Biochemist: What is the target, and where is its site?

Structural biologist: It is a PIN-family toxin from a toxin-antitoxin system. The site is mostly helical, with hydrophobic side chains bordered by arginines.

Biochemist: The target sequence is: MRIVLDTNAVVSALVWGGTPFKLVQAAVDGDLVLCTSPALLTELREVLTRGHLASRLEQRRSSVEEALLLYGALTIAVSPLSVPRVVPSDAEDDHVIAAAVAAEAVFLVSGDRHLLALGNHQGVRIVTPAEAVRLIAVG

Our starting 74-residue minibinder is: MSKEEYREVLKEEKETLREVVRDAFYYWKLIRFGPSMSDEEREEAKEKIKELYKELKALRKRIDELQEELERKQ

Co-folded model of the target and the binder:
Amino acid sequence: MRIVLDTNAVVSALVWGGTPFKLVQAAVDGDLVLCTSPALLTELREVLTRGHLASRLEQRRSSVEEALLLYGALTIAVSPLSVPRVVPSDAEDDHVIAAAVAAEAVFLVSGDRHLLALGNHQGVRIVTPAEAVRLIAVG
Amino acid sequence: MSKEEYREVLKEEKETLREVVRDAFYYWKLIRFGPSMSDEEREEAKEKIKELYKELKALRKRIDELQEELERKQ
């Protein structure tokens, strides 16, 4: 199955671990396919280079470029043909939705209340990291 | 090489990439989220992941080059 993580879920996984990292681990184990897009990878780099997050990575001798290298190598990139306006309050949410639709993802994983409020968009279910972990465990 | 030979080599390189990524994420998880370790254990883990990053970069480059060559033969 293919899934897309929003940028905050990726940051949580790579920087702090926890429940979002279980989804990364499932992709490493071959149980699912993580999809991304050039726009999402660009956003990830921008967020990780913020001083507080970059410093958090470096405390354990990691770098932003190493995190991007690993995540980029783990994921399959898709290129959406267009990025329609779906979430009026947040253009970055439109990019993650476009990636999920282009990837034909089963789940878009997010903690963002605006995305979660959509519930389902063009066959893509929008779920929290905890819900996604439960759903892939049930099979 | 023929188109079929390119496809076979590309498949093998992608399988190797998956293995390298798996090993790199093991050490990523260990270094960042694992239990405390001795200075010696930490340096060994850092050396391992550094070698894996070098291997990963080389594999990514080779896969990209193979994909470009395969597309040219289309």
């Amino acid at each position: 199955m293919r899934i897309v993580l929003d940028t905050n879920a990726v940051v949580s996984a790579l920087v702090w671990g926890g429940t979002p990292f279980k989804l990364v681990q499932a992709a490493v184990d071959g149980d699912l396919v993580l999809c991304t897009s050039p726009a999402l990878l660009t956003e990830l780099r921008e967020v990780l280079t913020r001083g507080h997050l970059a410093s958090r990575l470096e405390q354990r001798r990691s770098s932003v470029e190493e995190a991007l290298l690993l995540y980029g190598a783990l994921t399959i990139a898709v290129s959406p043909l267009s990025v329609p306006r779906v979430v009026p309050s947040d253009a970055e949410d439109d990019h993650v939705i476009a990636a999920a639709v282009a990837a034909e993802a089963v789940f878009l994983v997010s903690g963002d209340r605006h995305l979660l409020a959509l519930g389902n968009h063009q066959g893509v279910r929008i779920v929290t990291p905890a819900e996604a972990v439960r759903l892939i465990a049930v099979g | 090489m023929s188109k079929e030979e390119y496809r076979e080599v590309l498949k093998e390189e992608k399988e190797t990439l998956r293995e390298v990524v798996r090993d790199a994420f093991y050490y990523w998880k260990l270094i960042r989220f694992g239990p405390s370790m001795s200075d010696e254990e930490r340096e060994e883990a850092k050396e391992k992941i550094k070698e894996l990053y070098k291997e990963l970069k080389a594999l990514r480059k080779r896969i990209d080059e193979l994909q470009e060559e395969l597309e040219r033969k289309q």

Structural biologist: All structures and outcomes here are computed, with no binding measured. Each trial makes substitutions in the incumbent, the best binder so far.

Biochemist: Trial 1 makes p.Leu17Ala, p.Phe33Tyr and p.Leu56Ala. Binder Leu17 grazes target Ala73, Phe33 lies against target Val15, Trp16, Gly17 and Phe21, and Leu56 meets target Leu69 and Ala73.

Structural biologist: The calculation strongly disfavors it. The pose shifts, neither alanine holds a contact, and Tyr33 only brushes target Gly17. Lost hydrophobic packing is the likely cost.

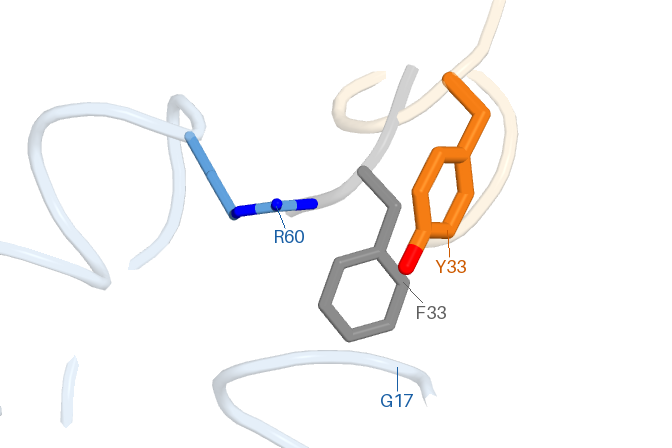
p.Phe33Tyr near target Gly17 and Arg60, with the old binder laid onto the new pose (old side chain gray, new orange, target blue). Dashes in these pictures mark polar contacts in a single prediction; the text follows the consensus of the predictions, so the two can differ.

Biochemist: Trial 2 combines p.Val21Thr, p.Arg32Glu, p.Lys46Trp and p.Tyr53Trp. On the target, position 21 touches Ala73 and Leu74; 32 hydrogen-bonds to backbone near Arg56 and Arg60; 46 meets Arg61; and 53 covers Glu66, Leu69 and Leu70.

Structural biologist: This is predicted to strengthen binding, and becomes the incumbent. Glu32 hydrogen-bonds to target Ser62, Trp53 to target Glu66, while Thr21 and Trp46 keep their partners. Removing positive charges near target arginines may help, though no substitution is isolated.

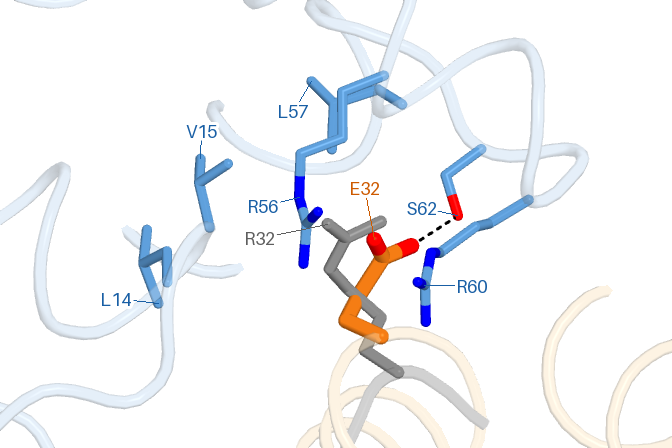
p.Arg32Glu with target Leu14, Val15, Arg56, Leu57, Arg60 and Ser62.

Biochemist: Trial 3 pairs p.Trp28Tyr with p.Phe33Leu. Binder Trp28 hydrogen-bonds to target Leu14's backbone and nestles among target Leu57, Ala67 and Leu70; Phe33 covers target Leu14 through Gly17.

Structural biologist: It is heavily disfavored, and no reliable pose emerges. Shrinking both aromatics may leave the site underfilled.

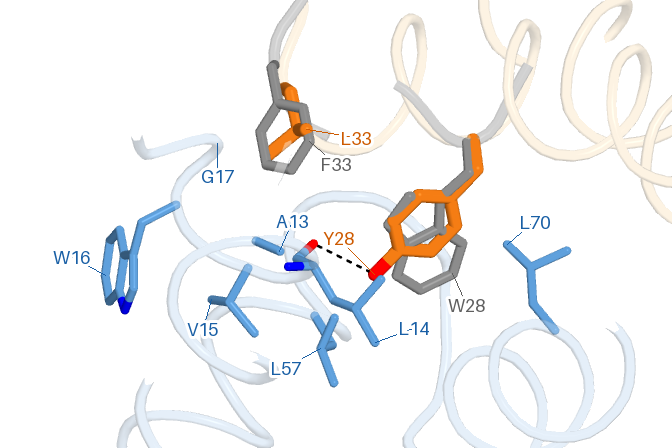
p.Trp28Tyr and p.Phe33Leu with target Leu14, Trp16, Leu57 and Leu70.

Biochemist: Trial 4 has p.Arg18Tyr, p.Phe25Ile and p.Phe33Met. Binder Arg18 has no steady partner, Phe25 rests on target Phe21, Val24, Val28 and Leu70, and Phe33 also meets that phenylalanine.

Structural biologist: Predicted binding weakens greatly, with the placement uncertain. Aliphatic side chains perhaps cannot replace those flat rings.

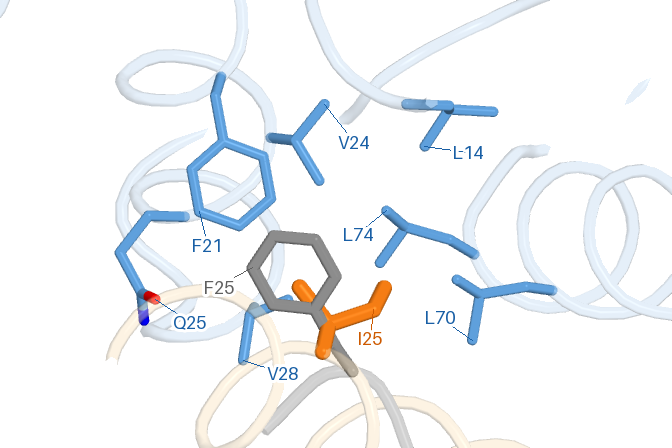
p.Phe25Ile with target Phe21, Val24, Val28 and Leu70.

Biochemist: Trial 5 makes p.Lys14Arg, off the interface, and p.Trp28Tyr, at the ring beside target Leu14 and Leu57.

Structural biologist: The calculation disfavors it sharply. Tyr28 keeps the backbone hydrogen bond but loses target Leu57, Ser62, Glu66 and Ala67, suggesting that the indole's breadth matters.

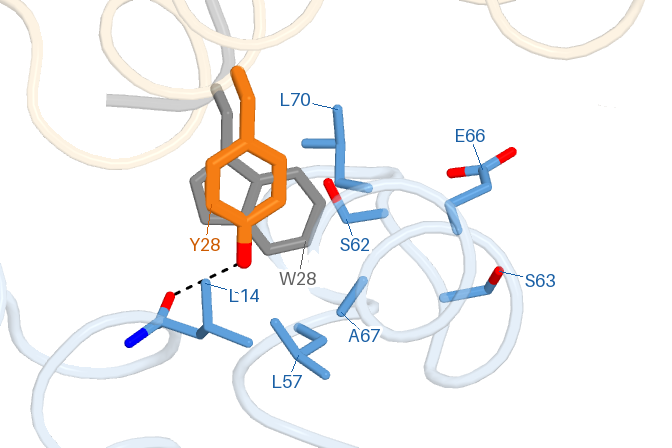
p.Trp28Tyr with target Leu14, Leu57, Ala67 and Leu70.

Biochemist: Trial 6 brings p.Lys29Glu, p.Glu32Gln and p.Phe33Ile. The old residues respectively hydrogen-bond to target Gln25, hydrogen-bond to target Ser62, and cover target Leu14 through Gly17.

Structural biologist: These are predicted to weaken binding. Gln32 keeps its bond, but Glu29 loses target Gln25 and Ile33 loses target Leu14 and Val15. Either loss could contribute.

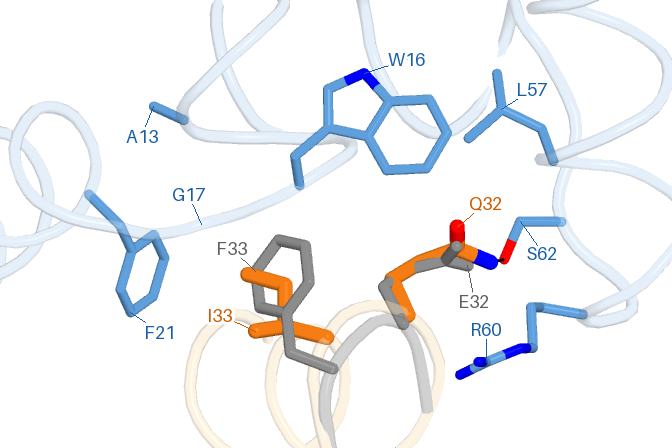
p.Phe33Ile and p.Glu32Gln with target Trp16, Phe21, Arg60 and Ser62.

Biochemist: Trial 7 is p.Phe25Glu with p.Ile31Tyr. Binder Phe25 sits on the patch around target Val24; Ile31's backbone hydrogen-bonds to target Arg60.

Structural biologist: It is strongly disfavored, with no dependable pose. Burying a carboxylate against hydrophobic residues is probably costly.

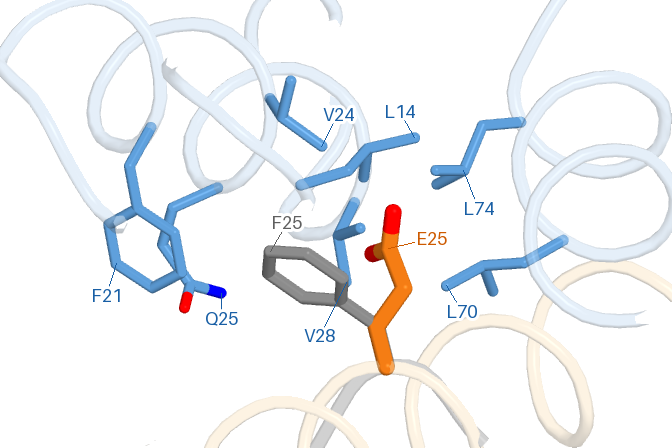
p.Phe25Glu, laid onto the earlier pose, with target Phe21, Val24 and Leu70.

Biochemist: Trial 8 couples p.Glu8Gln, which has no target partner, with p.Trp28Tyr, at the ring reaching target Leu57 and Ala67.

Structural biologist: Modelled binding is much weaker. Tyr28 keeps its hydrogen bond but packs only against target Leu70. The resemblance to trial 5 implicates the lost tryptophan.

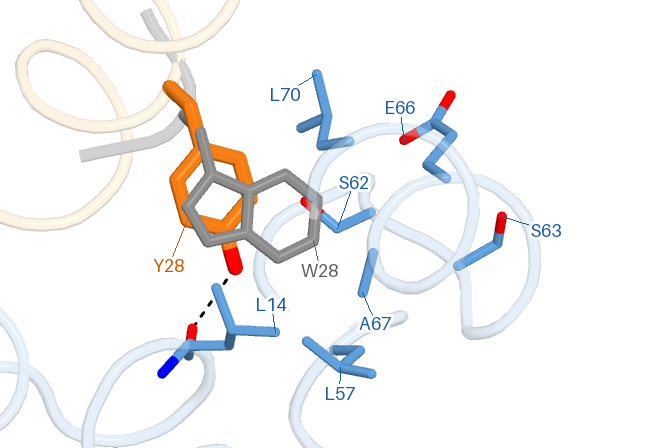
p.Trp28Tyr with target Leu14, Leu57, Ser62 and Leu70.

Biochemist: Trial 9 makes p.Glu32Leu and p.Trp53Lys. Binder Glu32 bonds to target Ser62; Trp53 spans target Glu66, Leu69 and Leu70.

Structural biologist: The pair is heavily disfavored. Lys53 forms a salt bridge with target Glu66 but leaves target Leu70, Leu32 cannot bond to the serine, and binder Trp28 loses its bond to target Leu14. The new charge pair apparently cannot compensate.

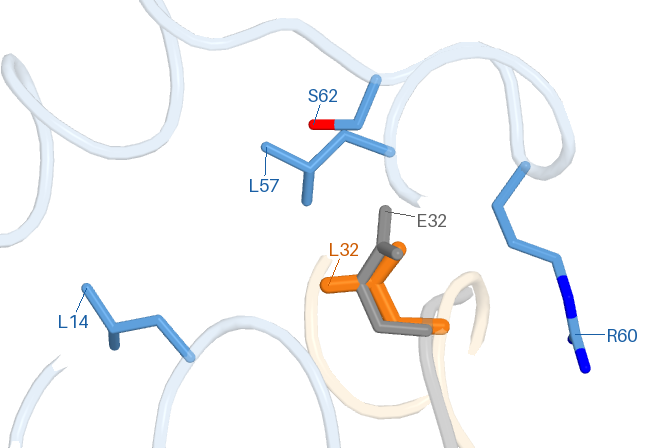
p.Glu32Leu with target Leu57, Arg60 and Ser62.

Biochemist: Trial 10 has p.Thr21Ile and p.Ile31Met. Binder Thr21 touches target Ala73 and Leu74; Ile31 bonds through its backbone to target Arg60.

Structural biologist: They are predicted to weaken binding greatly. Both positions keep their partners, so the contacts leave this unexplained.

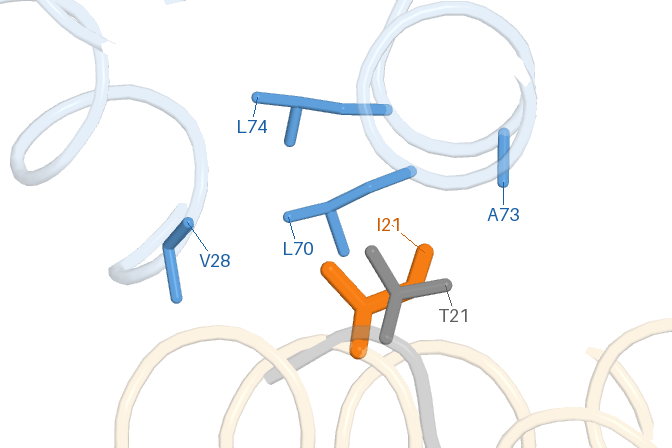
p.Thr21Ile with target Ala73 and Leu74.

Biochemist: Trial 11 combines p.Trp28Tyr, p.Ile31Glu and p.Trp46Glu, at positions contacting target Leu57, Arg60 and Arg61 respectively.

Structural biologist: The calculation strongly disfavors it. Glu46 pairs with target Arg61, but binder Glu43 loses its own salt bridge there. Glu31 drops the backbone bond and Tyr28 packs less widely, probably outweighing any gain.

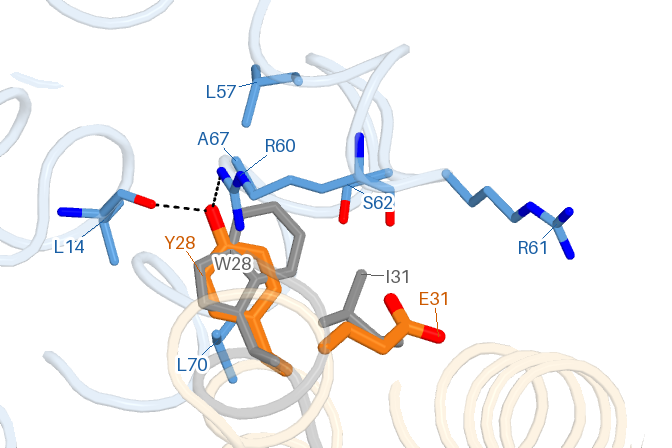
p.Trp28Tyr and p.Ile31Glu with target Leu14, Leu57, Arg60 and Arg61.

Biochemist: Trial 12 makes p.Trp46Leu and p.Trp53Tyr. Binder Trp46 leans on target Arg61; Trp53 hydrogen-bonds to target Glu66 and covers the nearby leucines.

Structural biologist: The calculation favors this, making it the incumbent. Both keep their packing, although the hydrogen bond goes, and binder Phe25 gains target Leu14 and Leu74. Smaller side chains may let the helices settle better.

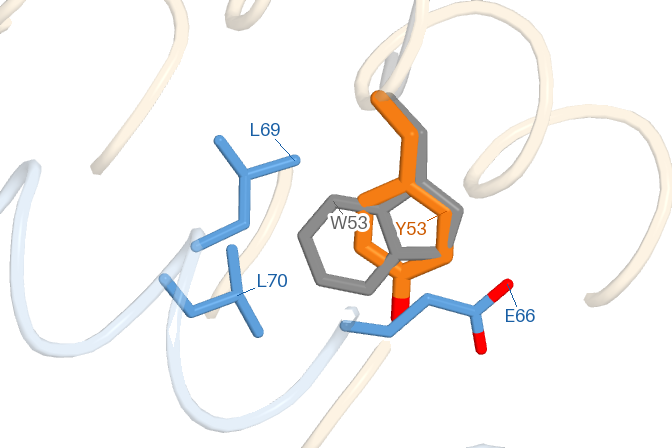
p.Trp53Tyr with target Glu66, Leu69 and Leu70.

Biochemist: Trial 13 brings p.Ala24Phe, p.Trp28Ile and p.Glu32Leu. Binder Ala24 grazes target Leu70, while Trp28 and Glu32 bond to target Leu14 and Ser62 respectively.

Structural biologist: Predicted binding falls steeply, and the pose is unreliable. Neither replacement at 28 or 32 has a hydrogen-bonding side chain, a plausible cause.

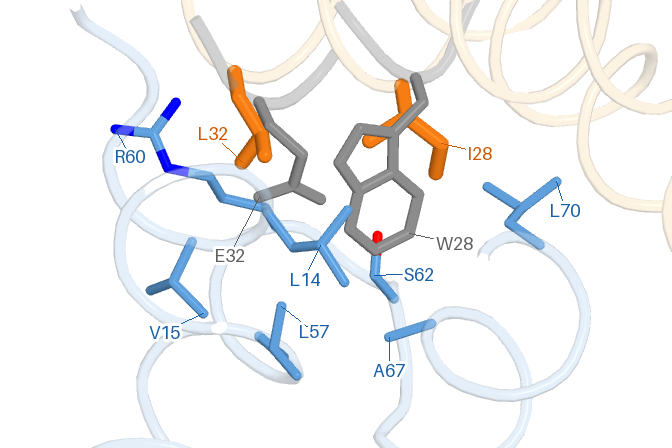
p.Trp28Ile and p.Glu32Leu, laid onto the earlier pose, with target Leu14, Arg60 and Ser62.

Biochemist: Trial 14 pairs p.Leu17Ile with p.Lys57Glu. Binder Leu17 skims target Ala73; Lys57 rests on target Leu69.

Structural biologist: Predicted binding is essentially unchanged, so the incumbent stays. Ile17 has no steady contact and Glu57 still meets the leucine, suggesting that charge matters little there.

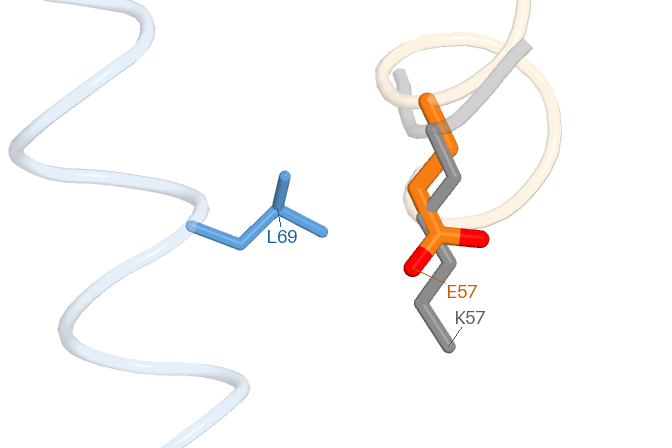
p.Lys57Glu with target Leu69.

Biochemist: Trial 15 has p.Ala24Trp, p.Phe25Trp and p.Trp28His. All three old residues border target Leu70, alanine only just.

Structural biologist: It is sharply disfavored, with no trustworthy pose. Added bulk may crowd the helix while histidine underfills the tryptophan's space.

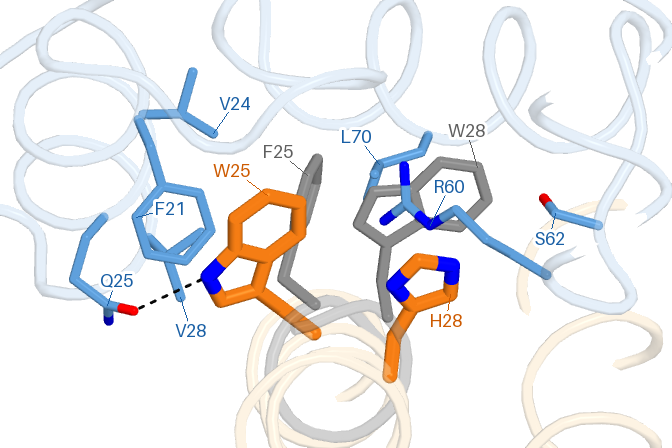
p.Phe25Trp and p.Trp28His with target Phe21, Val24, Ser62 and Leu70.

Biochemist: Trial 16 makes p.Arg22Lys, p.Glu43Arg and p.Leu46Phe. Binder Arg22 touches target Val28; Glu43 forms a salt bridge with target Arg61, which Leu46 also contacts.

Structural biologist: These are predicted to weaken binding greatly. Lys22 keeps its contact and Phe46 adds target Arg60, but Arg43 has no partner. The charge reversal is a reasonable suspect.

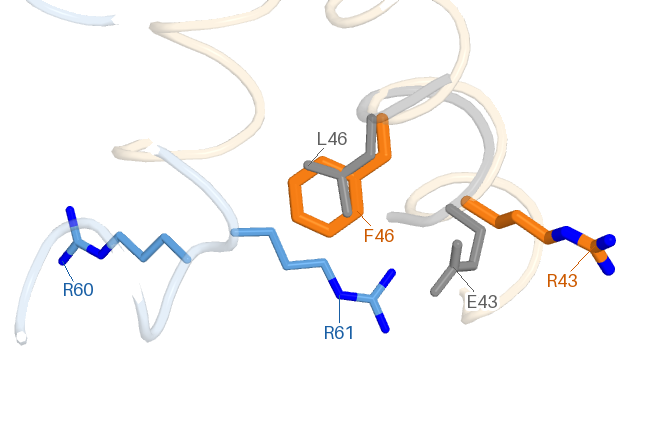
p.Leu46Phe and p.Glu43Arg with target Arg60 and Arg61.

Biochemist: Trial 17 couples p.Trp28Tyr with p.Ile31Val, at residues bonding to target Leu14 and Arg60 respectively.

Structural biologist: The calculation heavily disfavors it. Tyr28 keeps its bond but misses target Leu57, Ser62 and Ala67, and binder positions 31 and 32 lose their backbone bonds to target Arg60. That stretch seems to loosen.

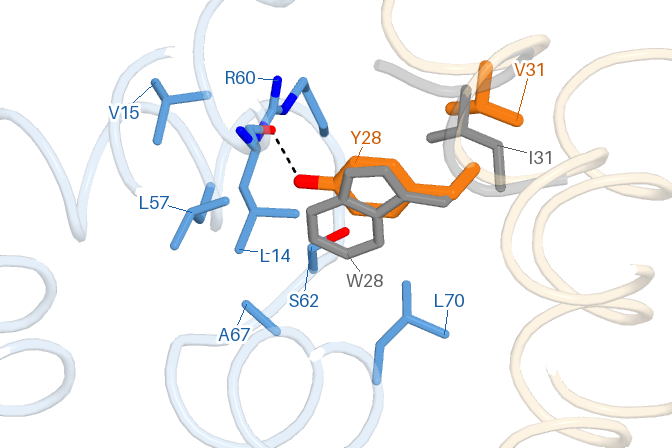
p.Trp28Tyr and p.Ile31Val with target Leu14, Leu57 and Arg60.

Biochemist: Trial 18 combines p.Leu46Tyr, p.Tyr53His and p.Leu56Val. On the target, position 46 meets Arg61; 53 covers Glu66, Leu69 and Leu70; and 56 touches Leu69 and Ala73.

Structural biologist: Modelled binding is far weaker. Tyr46 keeps its partner and His53 bonds to target Glu66, but His53 loses target Leu69 and Val56 loses target Ala73. Binder Trp28's hydrogen bond also goes, perhaps because thinner packing unsettles the interface.

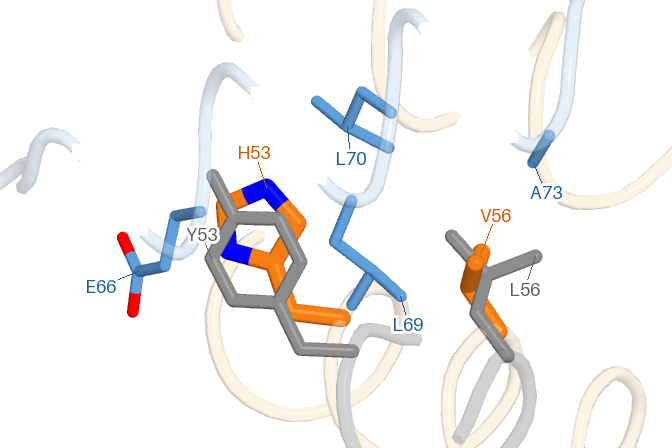
p.Tyr53His and p.Leu56Val with target Glu66, Leu69, Leu70 and Ala73.

Biochemist: Trial 19 makes p.Gly34Asp, p.Arg42Phe and p.Arg60Leu, at binder positions without steady target contacts.

Structural biologist: This is predicted to strengthen binding, and is carried forward. Phe42 packs against target Arg60, which Asp34 grazes, and Leu60 brushes target Leu69 and Ala73, though binder Glu32 loses its backbone bond. Added packing and less positive charge could both contribute.

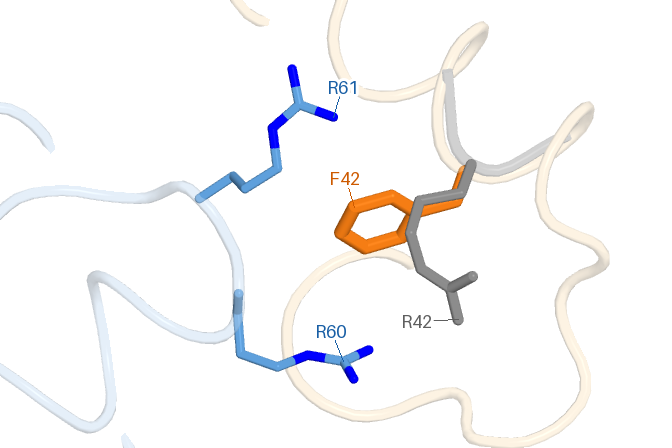
p.Arg42Phe with target Arg60 and Arg61.

Biochemist: Which design is best overall?

Structural biologist: That one, strongly favored over the start and with a confidently predicted interface. It carries p.Val21Thr, p.Arg32Glu, p.Gly34Asp, p.Arg42Phe, p.Lys46Leu and p.Arg60Leu.

Its sequence is: MSKEEYREVLKEEKETLREVTRDAFYYWKLIEFDPSMSDEEFEEALEKIKELYKELKALLKRIDELQEELERKQ

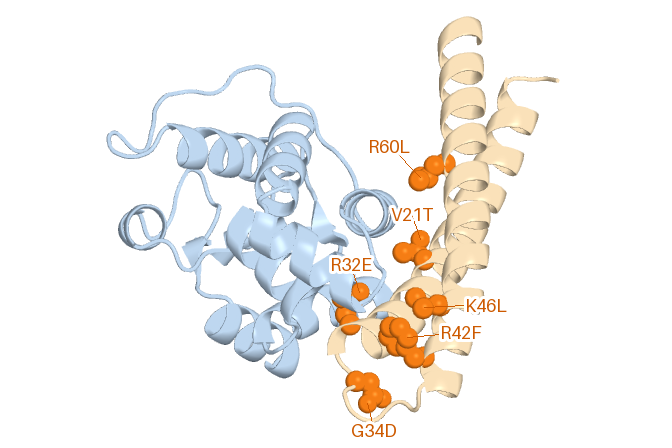
The final complex, target pale blue and binder pale orange, with side chains changed from the start as orange spheres.

Biochemist: What does this target want from a binder?

Structural biologist: The predictions favor an aromatic core on the first helix: Phe25 and Phe33 on the hydrophobic surface around target Phe21, and Trp28 bonding to target Leu14's backbone while reaching target Leu57 and Ala67. Binder Thr21 and Ile31 flank it, and Tyr53 and Leu56 cover the patch around target Leu69.

Near target Arg60 and Arg61, they favor acidic or hydrophobic binder residues: Glu32, Phe42, Glu43 and Leu46. Avoid positive charge there, smaller or charged replacements for the core aromatics, and trading hydrophobic packing for a salt bridge. Because substitutions come in groups, each individual preference remains an inference.